Side-chain edits in a nanobody against a YCII-related domain

An arginine with a proline close by on either side is the most distinctive residue of the site examined here, a largely helical surface of a YCII-related domain-containing protein. The binder was a 125-residue nanobody, numbered sequentially along its chain rather than by an antibody scheme. All structures and changes in binding were computed, and none was observed experimentally.

Target sequence: MYYALFYDYVPGILERRGPFRPGHLDLVRAHHERGELLMAGAWGEPVDGALFIFKADGPETIEAFVESDPYVKNGLVVAHRIRQWNVVTGGGEQ

Starting nanobody: EVQLVESGGGLVQPGGSLRLSCAASGFTFDDYNMAWFRQAPGKEREGVSGISSDSGTTYYADSVKGRFTISSDNAKNTVYLQMNSLRPEDTAVYYCAREDLSEADADSLFGYFYWGKGTLVTVSS

The predicted pose of the binder on its target:
Amino acid sequence: MYYALFYDYVPGILERRGPFRPGHLDLVRAHHERGELLMAGAWGEPVDGALFIFKADGPETIEAFVESDPYVKNGLVVAHRIRQWNVVTGGGEQ
Amino acid sequence: EVQLVESGGGLVQPGGSLRLSCAASGFTFDDYNMAWFRQAPGKEREGVSGISSDSGTTYYADSVKGRFTISSDNAKNTVYLQMNSLRPEDTAVYYCAREDLSEADADSLFGYFYWGKGTLVTVSS
């Protein structure tokens, strides 16, 4: 199943994330290497959010990512949303 | 030009200590967050520790928490990594990194830090 994880960041995320970025990037890499996290990116000008696309058997994988994320643990993410995503086009592509 | 020069690496026995230094130049040191990364043979580069520009906030990977301490001396434009209770799995090239504040990508693994040349730490009996 596919899931979309949305982050809403605090104002000034680019200046505030720095100390925590090593741990965040390691978390992203670990989930990607396990085949769970397919795509990750940020949006906004200035940056104010991010989207992570997961392939997992349930939302528990995404919940574990959120719980482990130094950005979340240190209050840089104002809100997050986990939505199951019914993919019509592109989902089986490598 | 931005330059980061690491020093203090070497061969050490398990349980030993080393202190790494990163001399920074070519930018206003107080404006930037700094970090240490490491790369073991055959592995991808991984985050070790981070420190905010005002030295008020630090981060440590779970594998080093309690053993490693990041610090800075802003008067000397230098970041340190004190490594205690070293283990063979700590063997790696250690890189000092400066965050690039102009990057808008929270999740990108490419091109978002300026890197030093690295210093080798070998932990072996």
């Amino acid at each position: 199943m596919y899931y979309a994880l949305f982050y809403d960041y605090v104002p000034g995320i680019l200046e505030r994330r720095g100390p925590f970025r090593p741990g965040h990037l390691d978390l992203v890499r670990a989930h990607h290497e396990r085949g769970e996290l397919l795509m990750a990116g940020a949006w906004g000008e200035p940056v104010d959010g991010a989207l992570f696309i997961f392939k997992a058997d349930g939302p528990e994988t995404i919940e574990a990512f959120v719980e482990s994320d130094p950005y979340v643990k240190n209050g840089l993410v104002v809100a997050h949303r986990i939505r199951q995503w019914n993919v019509v086009t592109g989902g089986g592509e490598q | 030009e931005v330059q980061l020069v690491e020093s203090g690496g070497g061969l050490v026995q398990p349980g030993g200590s080393l202190r790494l230094s990163c001399a920074a130049s070519g930018f206003t040191f107080d404006d930037y967050n700094m970090a240490w990364f490491r790369q073991a043979p055959g592995k991808e580069r991984e985050g070790v520790s981070g420190i905010s520009s005002d030295s008020g906030t630090t981060y440590y990977a779970d594998s080093v928490k309690g053993r490693f301490t990041i610090s800075s001396d802003n008067a000397k434009n230098t970041v340190y990594l004190q490594m205690n209770s070293l283990r063979p799995e700590d063997t790696a090239v250690y890189y000092c990194a400066r965050e690039d504040l102009s990057e808008a990508d929270a999740d990108s693994l490419f091109g978002y830090f300026y890197w030093g040349k690295g210093t080798l730490v070998t932990v072996s009996s």

Each trial edited the best design so far, called the reference, and was compared with it. The first reference was the starting nanobody, which could not be placed on the target with confidence.

Trial 1. Gly50Val probably left the binder holding the target less tightly. The edit put a branched side chain at a CDR2 position that had carried none. Neither design had a reliable binding mode, so no contact could explain the decline, and the glycine was kept.

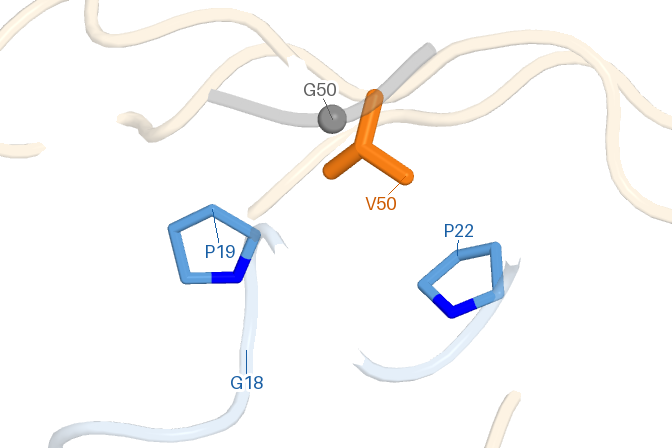
Gly50Val near target Gly18, Pro19 and Pro22, with the old side chain gray, the new one orange and target residues blue, as in all close-ups. Each close-up shows one of several predicted models, with close polar atoms joined by dashes; the text follows the consensus of the predictions, so the two can differ.

Trial 2. According to the prediction, the Ala104Gly/Asp107Leu variant bound worse than the reference. The edits removed a methyl group and a negative charge from CDR3. The binder's placement remained uncertain and the two effects could not be separated. Both edits were dropped.

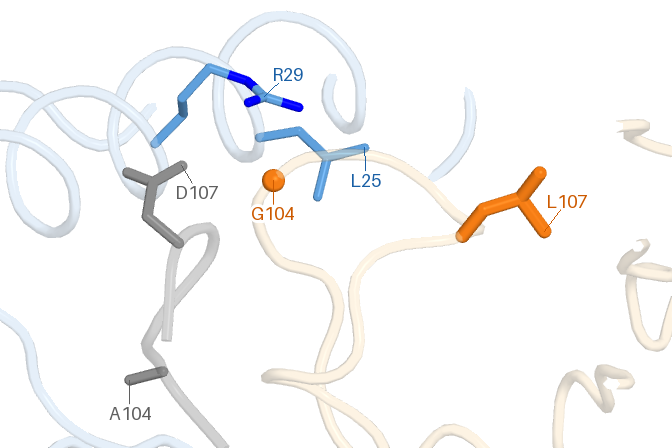
Ala104Gly/Asp107Leu near target Leu25 and Arg29, with the old binder laid onto the new pose.

Trial 3. The Ile51Val/Tyr59Thr form was predicted to grip the target about as tightly as the reference. Contacts could now be assigned in CDR2: Thr59 hydrogen-bonded to the backbone of target Arg16 and lay against Arg16 and Phe20, while Val51 made no persistent contact. This better-defined arrangement brought no advantage, and the starting design remained the reference.

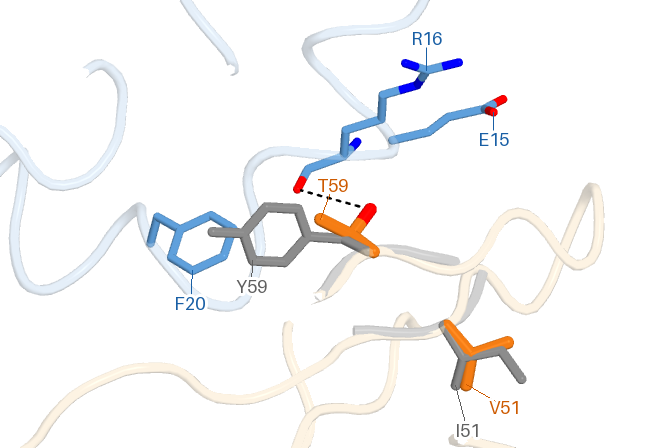
Ile51Val/Tyr59Thr near target Glu15, Arg16 and Phe20, with the old binder laid onto the new pose.

Trial 4. Asn33Ser/Leu101Phe probably tightened binding. Where the reference had no dependable placement, the variant set Ser33 of CDR1 against target Gly18 and Phe101 of CDR3 against target Leu14. A small serine may allow a close approach to the backbone exposed at a glycine, and an aromatic ring offers a leucine a broad nonpolar surface. The trial did not show which edit mattered more. Both were carried forward.

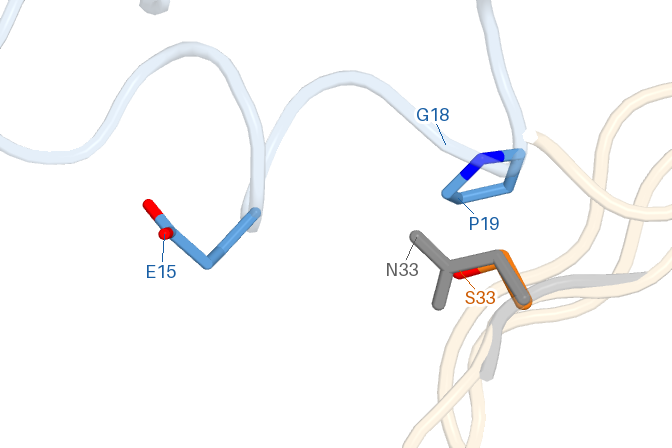
Asn33Ser near target Glu15, Gly18 and Pro19.

Trial 5. The prediction had the Met34Ile variant binding better than the reference. Neither side chain at this CDR1 position made lasting contact with the target, but the neighbouring Ala35 gained a contact with target Pro22. Position 34 usually points into the nanobody core, so the stiffer isoleucine may have acted indirectly by adjusting the binding face. The edit was retained.

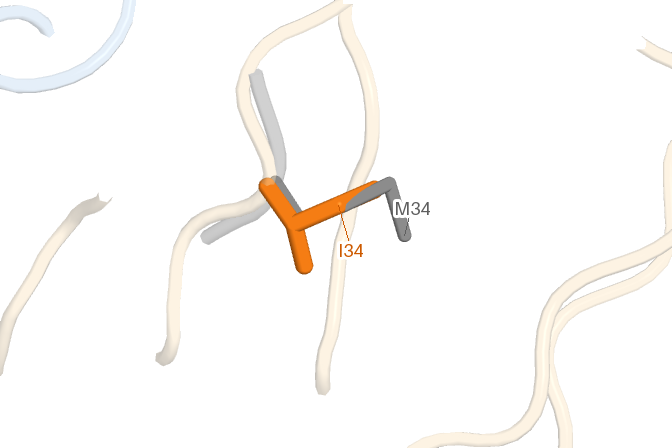
Met34Ile, with no target residue close enough to be drawn.

Trial 6. The Tyr59Asp/Ala106Val form was modelled as gripping the target far less tightly, and it lost its defined position. In the reference, Tyr59 of CDR2 had rested on target Pro19, Phe20, Pro22, Gly23 and Pro70, whereas Ala106 of CDR3 only grazed target Ala42. Replacing a ring with a short, charged side chain on that nonpolar patch was the likelier cause, although the valine could have contributed. Neither edit was kept.

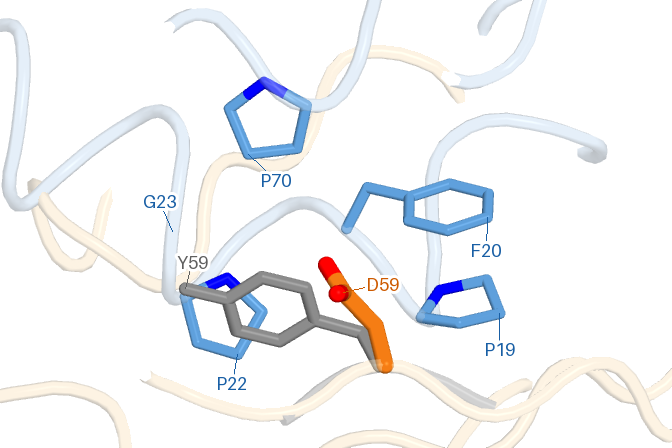
Tyr59Asp, laid onto the earlier design's pose, near target Pro19, Phe20, Pro22, Gly23 and Pro70.

Trial 7. Asp107Gln probably weakened binding greatly. Asp107 of CDR3 had no stable target contact in the reference, yet the variant could no longer be placed reliably, so the contacts did not explain the loss. Both this edit and the leucine of trial 2 removed a negative charge, which may have supported the loop's shape or an attraction to the site's arginines. The aspartate stayed.

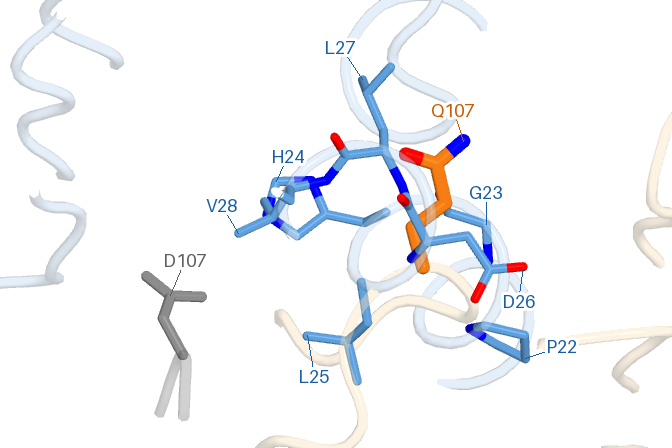
Asp107Gln, laid onto the earlier design's pose, near the target stretch from Pro22 to Val28.

Trial 8. According to the prediction, the Tyr112Asn variant bound better than the reference. This CDR3 position had no consistent contact with the target before or after the large ring gave way to a small amide. An effect on loop conformation was possible, but the contacts offered no explanation. The variant became the reference.

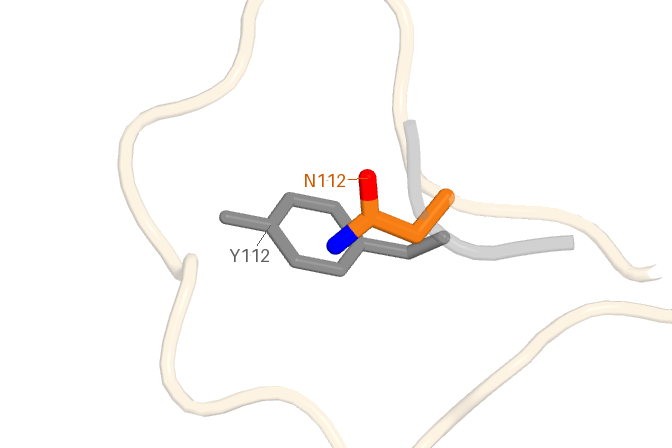
Tyr112Asn, with no target residue close enough to be drawn.

Trial 9. The Ile51Met/Thr57Val form had much the same predicted grip as the reference. In CDR2, methionine brushed target Pro19 as isoleucine had, and valine lay on Pro19 and Phe20 as the similarly shaped threonine had. Binder Phe110 lost its contact with target Arg29 at no apparent net cost. The edits were not adopted.

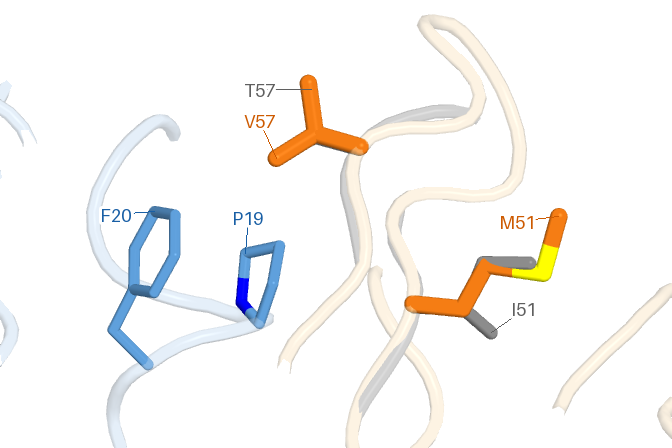
Ile51Met/Thr57Val near target Pro19 and Phe20.

Trial 10. Asp54Arg/Asp105Thr probably left the binder holding the target more tightly. Position 54 in CDR2 made no regular contact with either side chain. In CDR3, Thr105 lightly touched target Ala42, whereas the aspartate had made no lasting contact. So marginal a contact hardly explained the gain, which may instead have reflected the binder's more positive charge. Both edits were carried forward, with their separate contributions unknown.

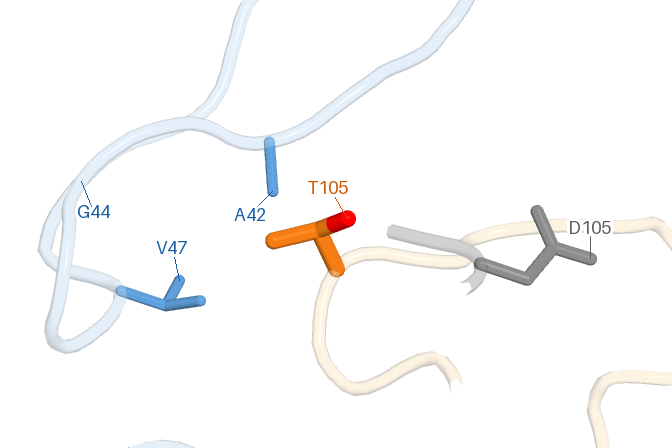
Asp105Thr near target Ala42, Gly44 and Val47, with the old binder laid onto the new pose.

Trial 11. By prediction, the Ile51Leu/Thr57Val variant bound essentially no differently from the reference. Leu51 only skimmed target Pro19, and Val57 kept the threonine's contacts with Pro19 and Phe20. Together with trial 9, this suggested that position 51 tolerated several aliphatic shapes and that the hydroxyl at position 57 was dispensable. The reference was unchanged.

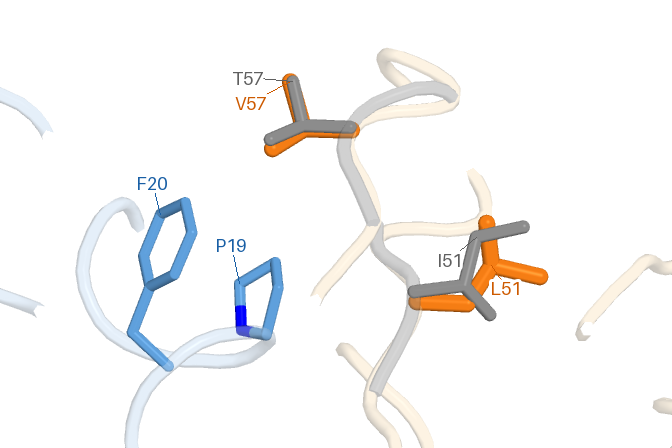
Ile51Leu/Thr57Val near target Pro19 and Phe20.

Trial 12. The Gly111Asp form was expected to grip the target about as tightly as the reference. The CDR3 glycine had made glancing contact with target Arg21 and Leu25, and the aspartate made no persistent contact at all. Little seemed to depend on those contacts, and the added charge formed no salt bridge with the arginine. The edit was set aside.

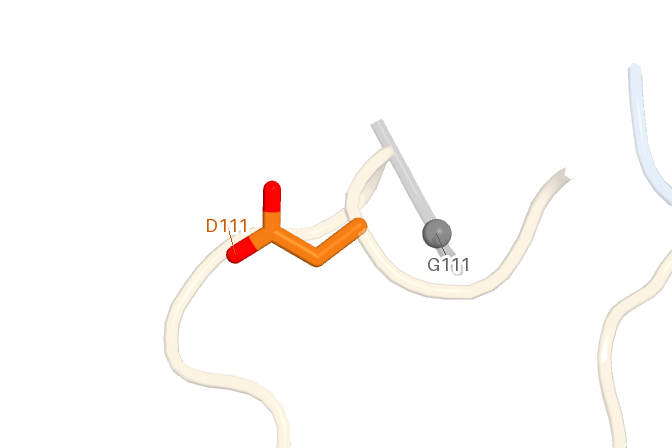
Gly111Asp, with the old binder laid onto the new pose and no target residue close enough to be drawn.

Trial 13. Gly50Ala probably loosened binding. The glycine had only just reached target Pro19, whereas the alanine pressed on Pro19 and Pro22, and binder Ala35 lost its own contact with Pro22. The methyl group appeared to occupy space that the prolines needed, so more contact at this position did not mean a better fit. Gly50 was kept.

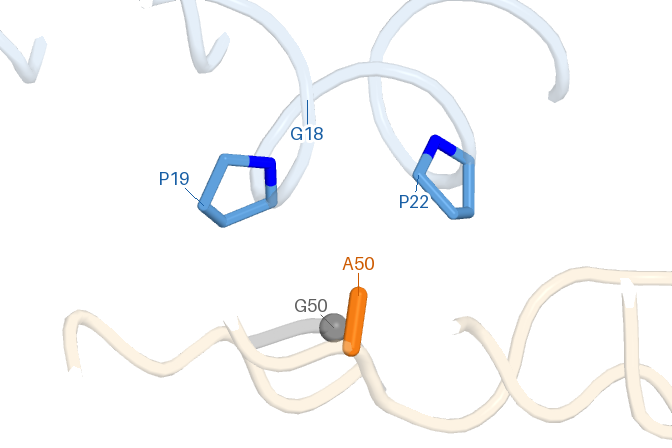
Gly50Ala near target Gly18, Pro19 and Pro22.

Trial 14. According to the prediction, the Ala35Ser variant bound about as well as the reference. Serine preserved this CDR1 position's contact with target Pro22, and binder Leu109 gained one with target Ala40. There seemed to be room for a hydroxyl beside the proline, but no net benefit followed and the alanine remained.

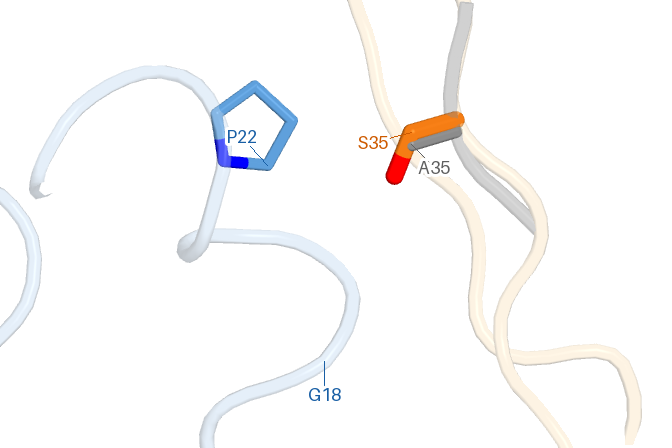
Ala35Ser near target Gly18 and Pro22.

Trial 15. The Phe101Ala form was predicted to grip the target less tightly. The phenylalanine had lain against target Leu14, while the alanine merely brushed Arg17. Binder Phe113 also lost its contact with target Arg21, and a new hydrogen bond from binder Asp107 to target Tyr9 did not compensate. This single edit supported a role for a large nonpolar group at position 101, possibly also in holding CDR3 in place. Phe101 was retained.

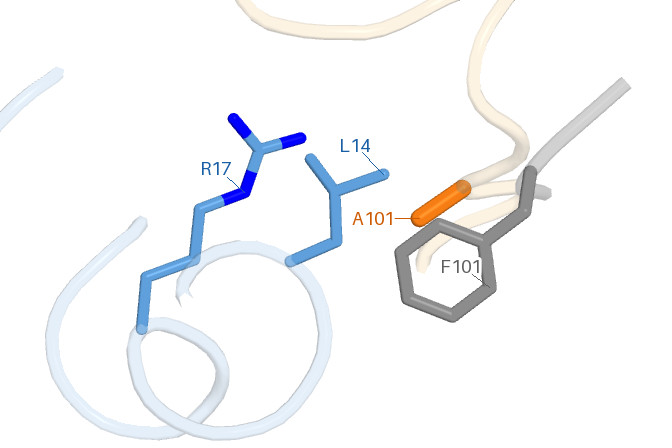
Phe101Ala near target Leu14 and Arg17.

Trial 16. Gly50Ser probably left the binder holding the target less tightly. Like alanine, serine met target Pro19 and Pro22 in place of the glycine's light touch on Pro19. Binder Ala35 lost its contact with Pro22, and Phe113 lost its contact with Arg21. Valine, alanine and serine had all fared worse than glycine, which pointed to crowding rather than polarity. The edit was discarded.

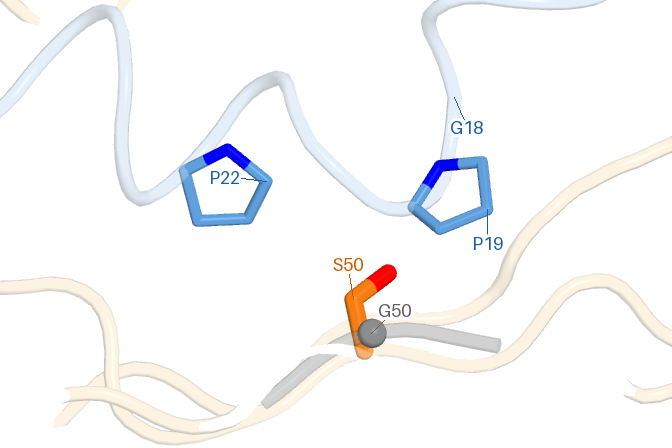
Gly50Ser near target Gly18, Pro19 and Pro22.

Trial 17. The prediction had the Ser52Asn/Phe113Val variant binding far worse than the reference, with no reliable placement. Ser52 of CDR2 had sat against target Pro19, and Phe113 of CDR3 against Arg21 and Leu25. The larger asparagine may have crowded the proline, and the shorter valine may have failed to reach the ring's former partners. Either could have caused the loss, and neither was kept.

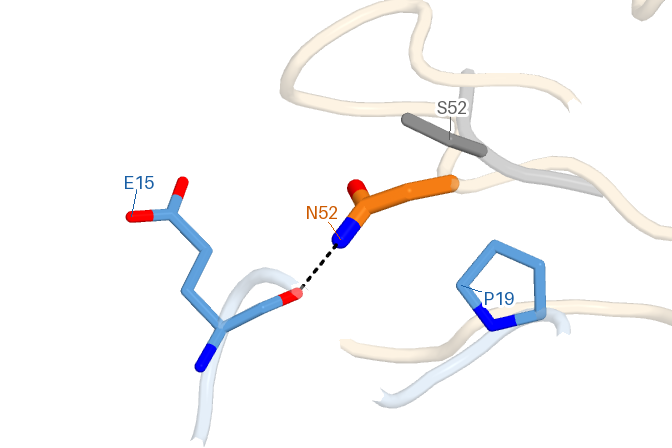
Ser52Asn near target Glu15 and Pro19.

The best design overall was that of trial 10, carrying Asn33Ser/Met34Ile/Asp54Arg/Leu101Phe/Asp105Thr/Tyr112Asn. It was predicted to bind far better than the start, with moderate confidence in its interface.

Final nanobody: EVQLVESGGGLVQPGGSLRLSCAASGFTFDDYSIAWFRQAPGKEREGVSGISSRSGTTYYADSVKGRFTISSDNAKNTVYLQMNSLRPEDTAVYYCAREDFSEATADSLFGNFYWGKGTLVTVSS

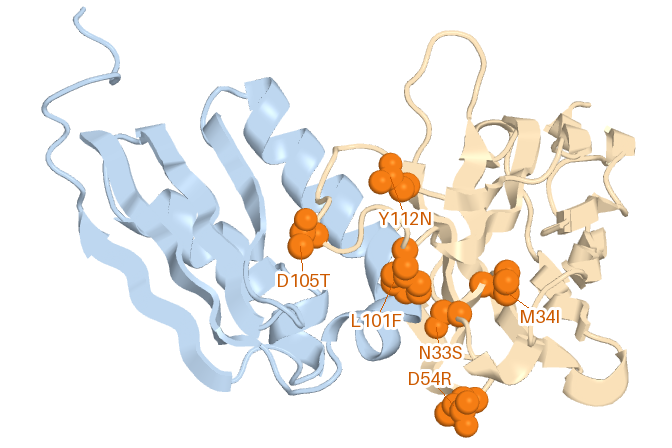
The final complex, with the target pale blue, the binder pale orange and the side chains that differ from the start as orange spheres.

In the final model, target Arg21 formed salt bridges with binder Glu99 and Asp107, hydrogen-bonded to the backbone of Ala106 and lay against Phe113. Glu99 also paired with target Arg17. At the edge of the site, binder Leu109 rested on target Val28 and His32, and the backbone of framework Gly47 hydrogen-bonded to target Asp26. Binder Glu44 lay near target Glu33, a possible repulsion that no trial tested.

The predictions favored a binder that met the target's arginines with acidic side chains at 99 and 107, although only 107 was varied. They favored aromatic rings on the nonpolar surfaces: Phe101 on Leu14 and, on the evidence of paired edits, Tyr59 on the patch around Phe20 and Phe113 on Arg21 and Leu25. Target Gly18, Pro19 and Pro22 were best met by small binder residues, namely glycine at 50, serine at 33 and 52, and alanine or serine at 35, with threonine or valine at 57 and framework Phe37 alongside. Ile34, Asn112 and the Arg54/Thr105 pair were favored despite little or no direct contact. The changes to avoid were a side chain at 50, loss of the charge at 107 and loss of the rings from the assembled interface.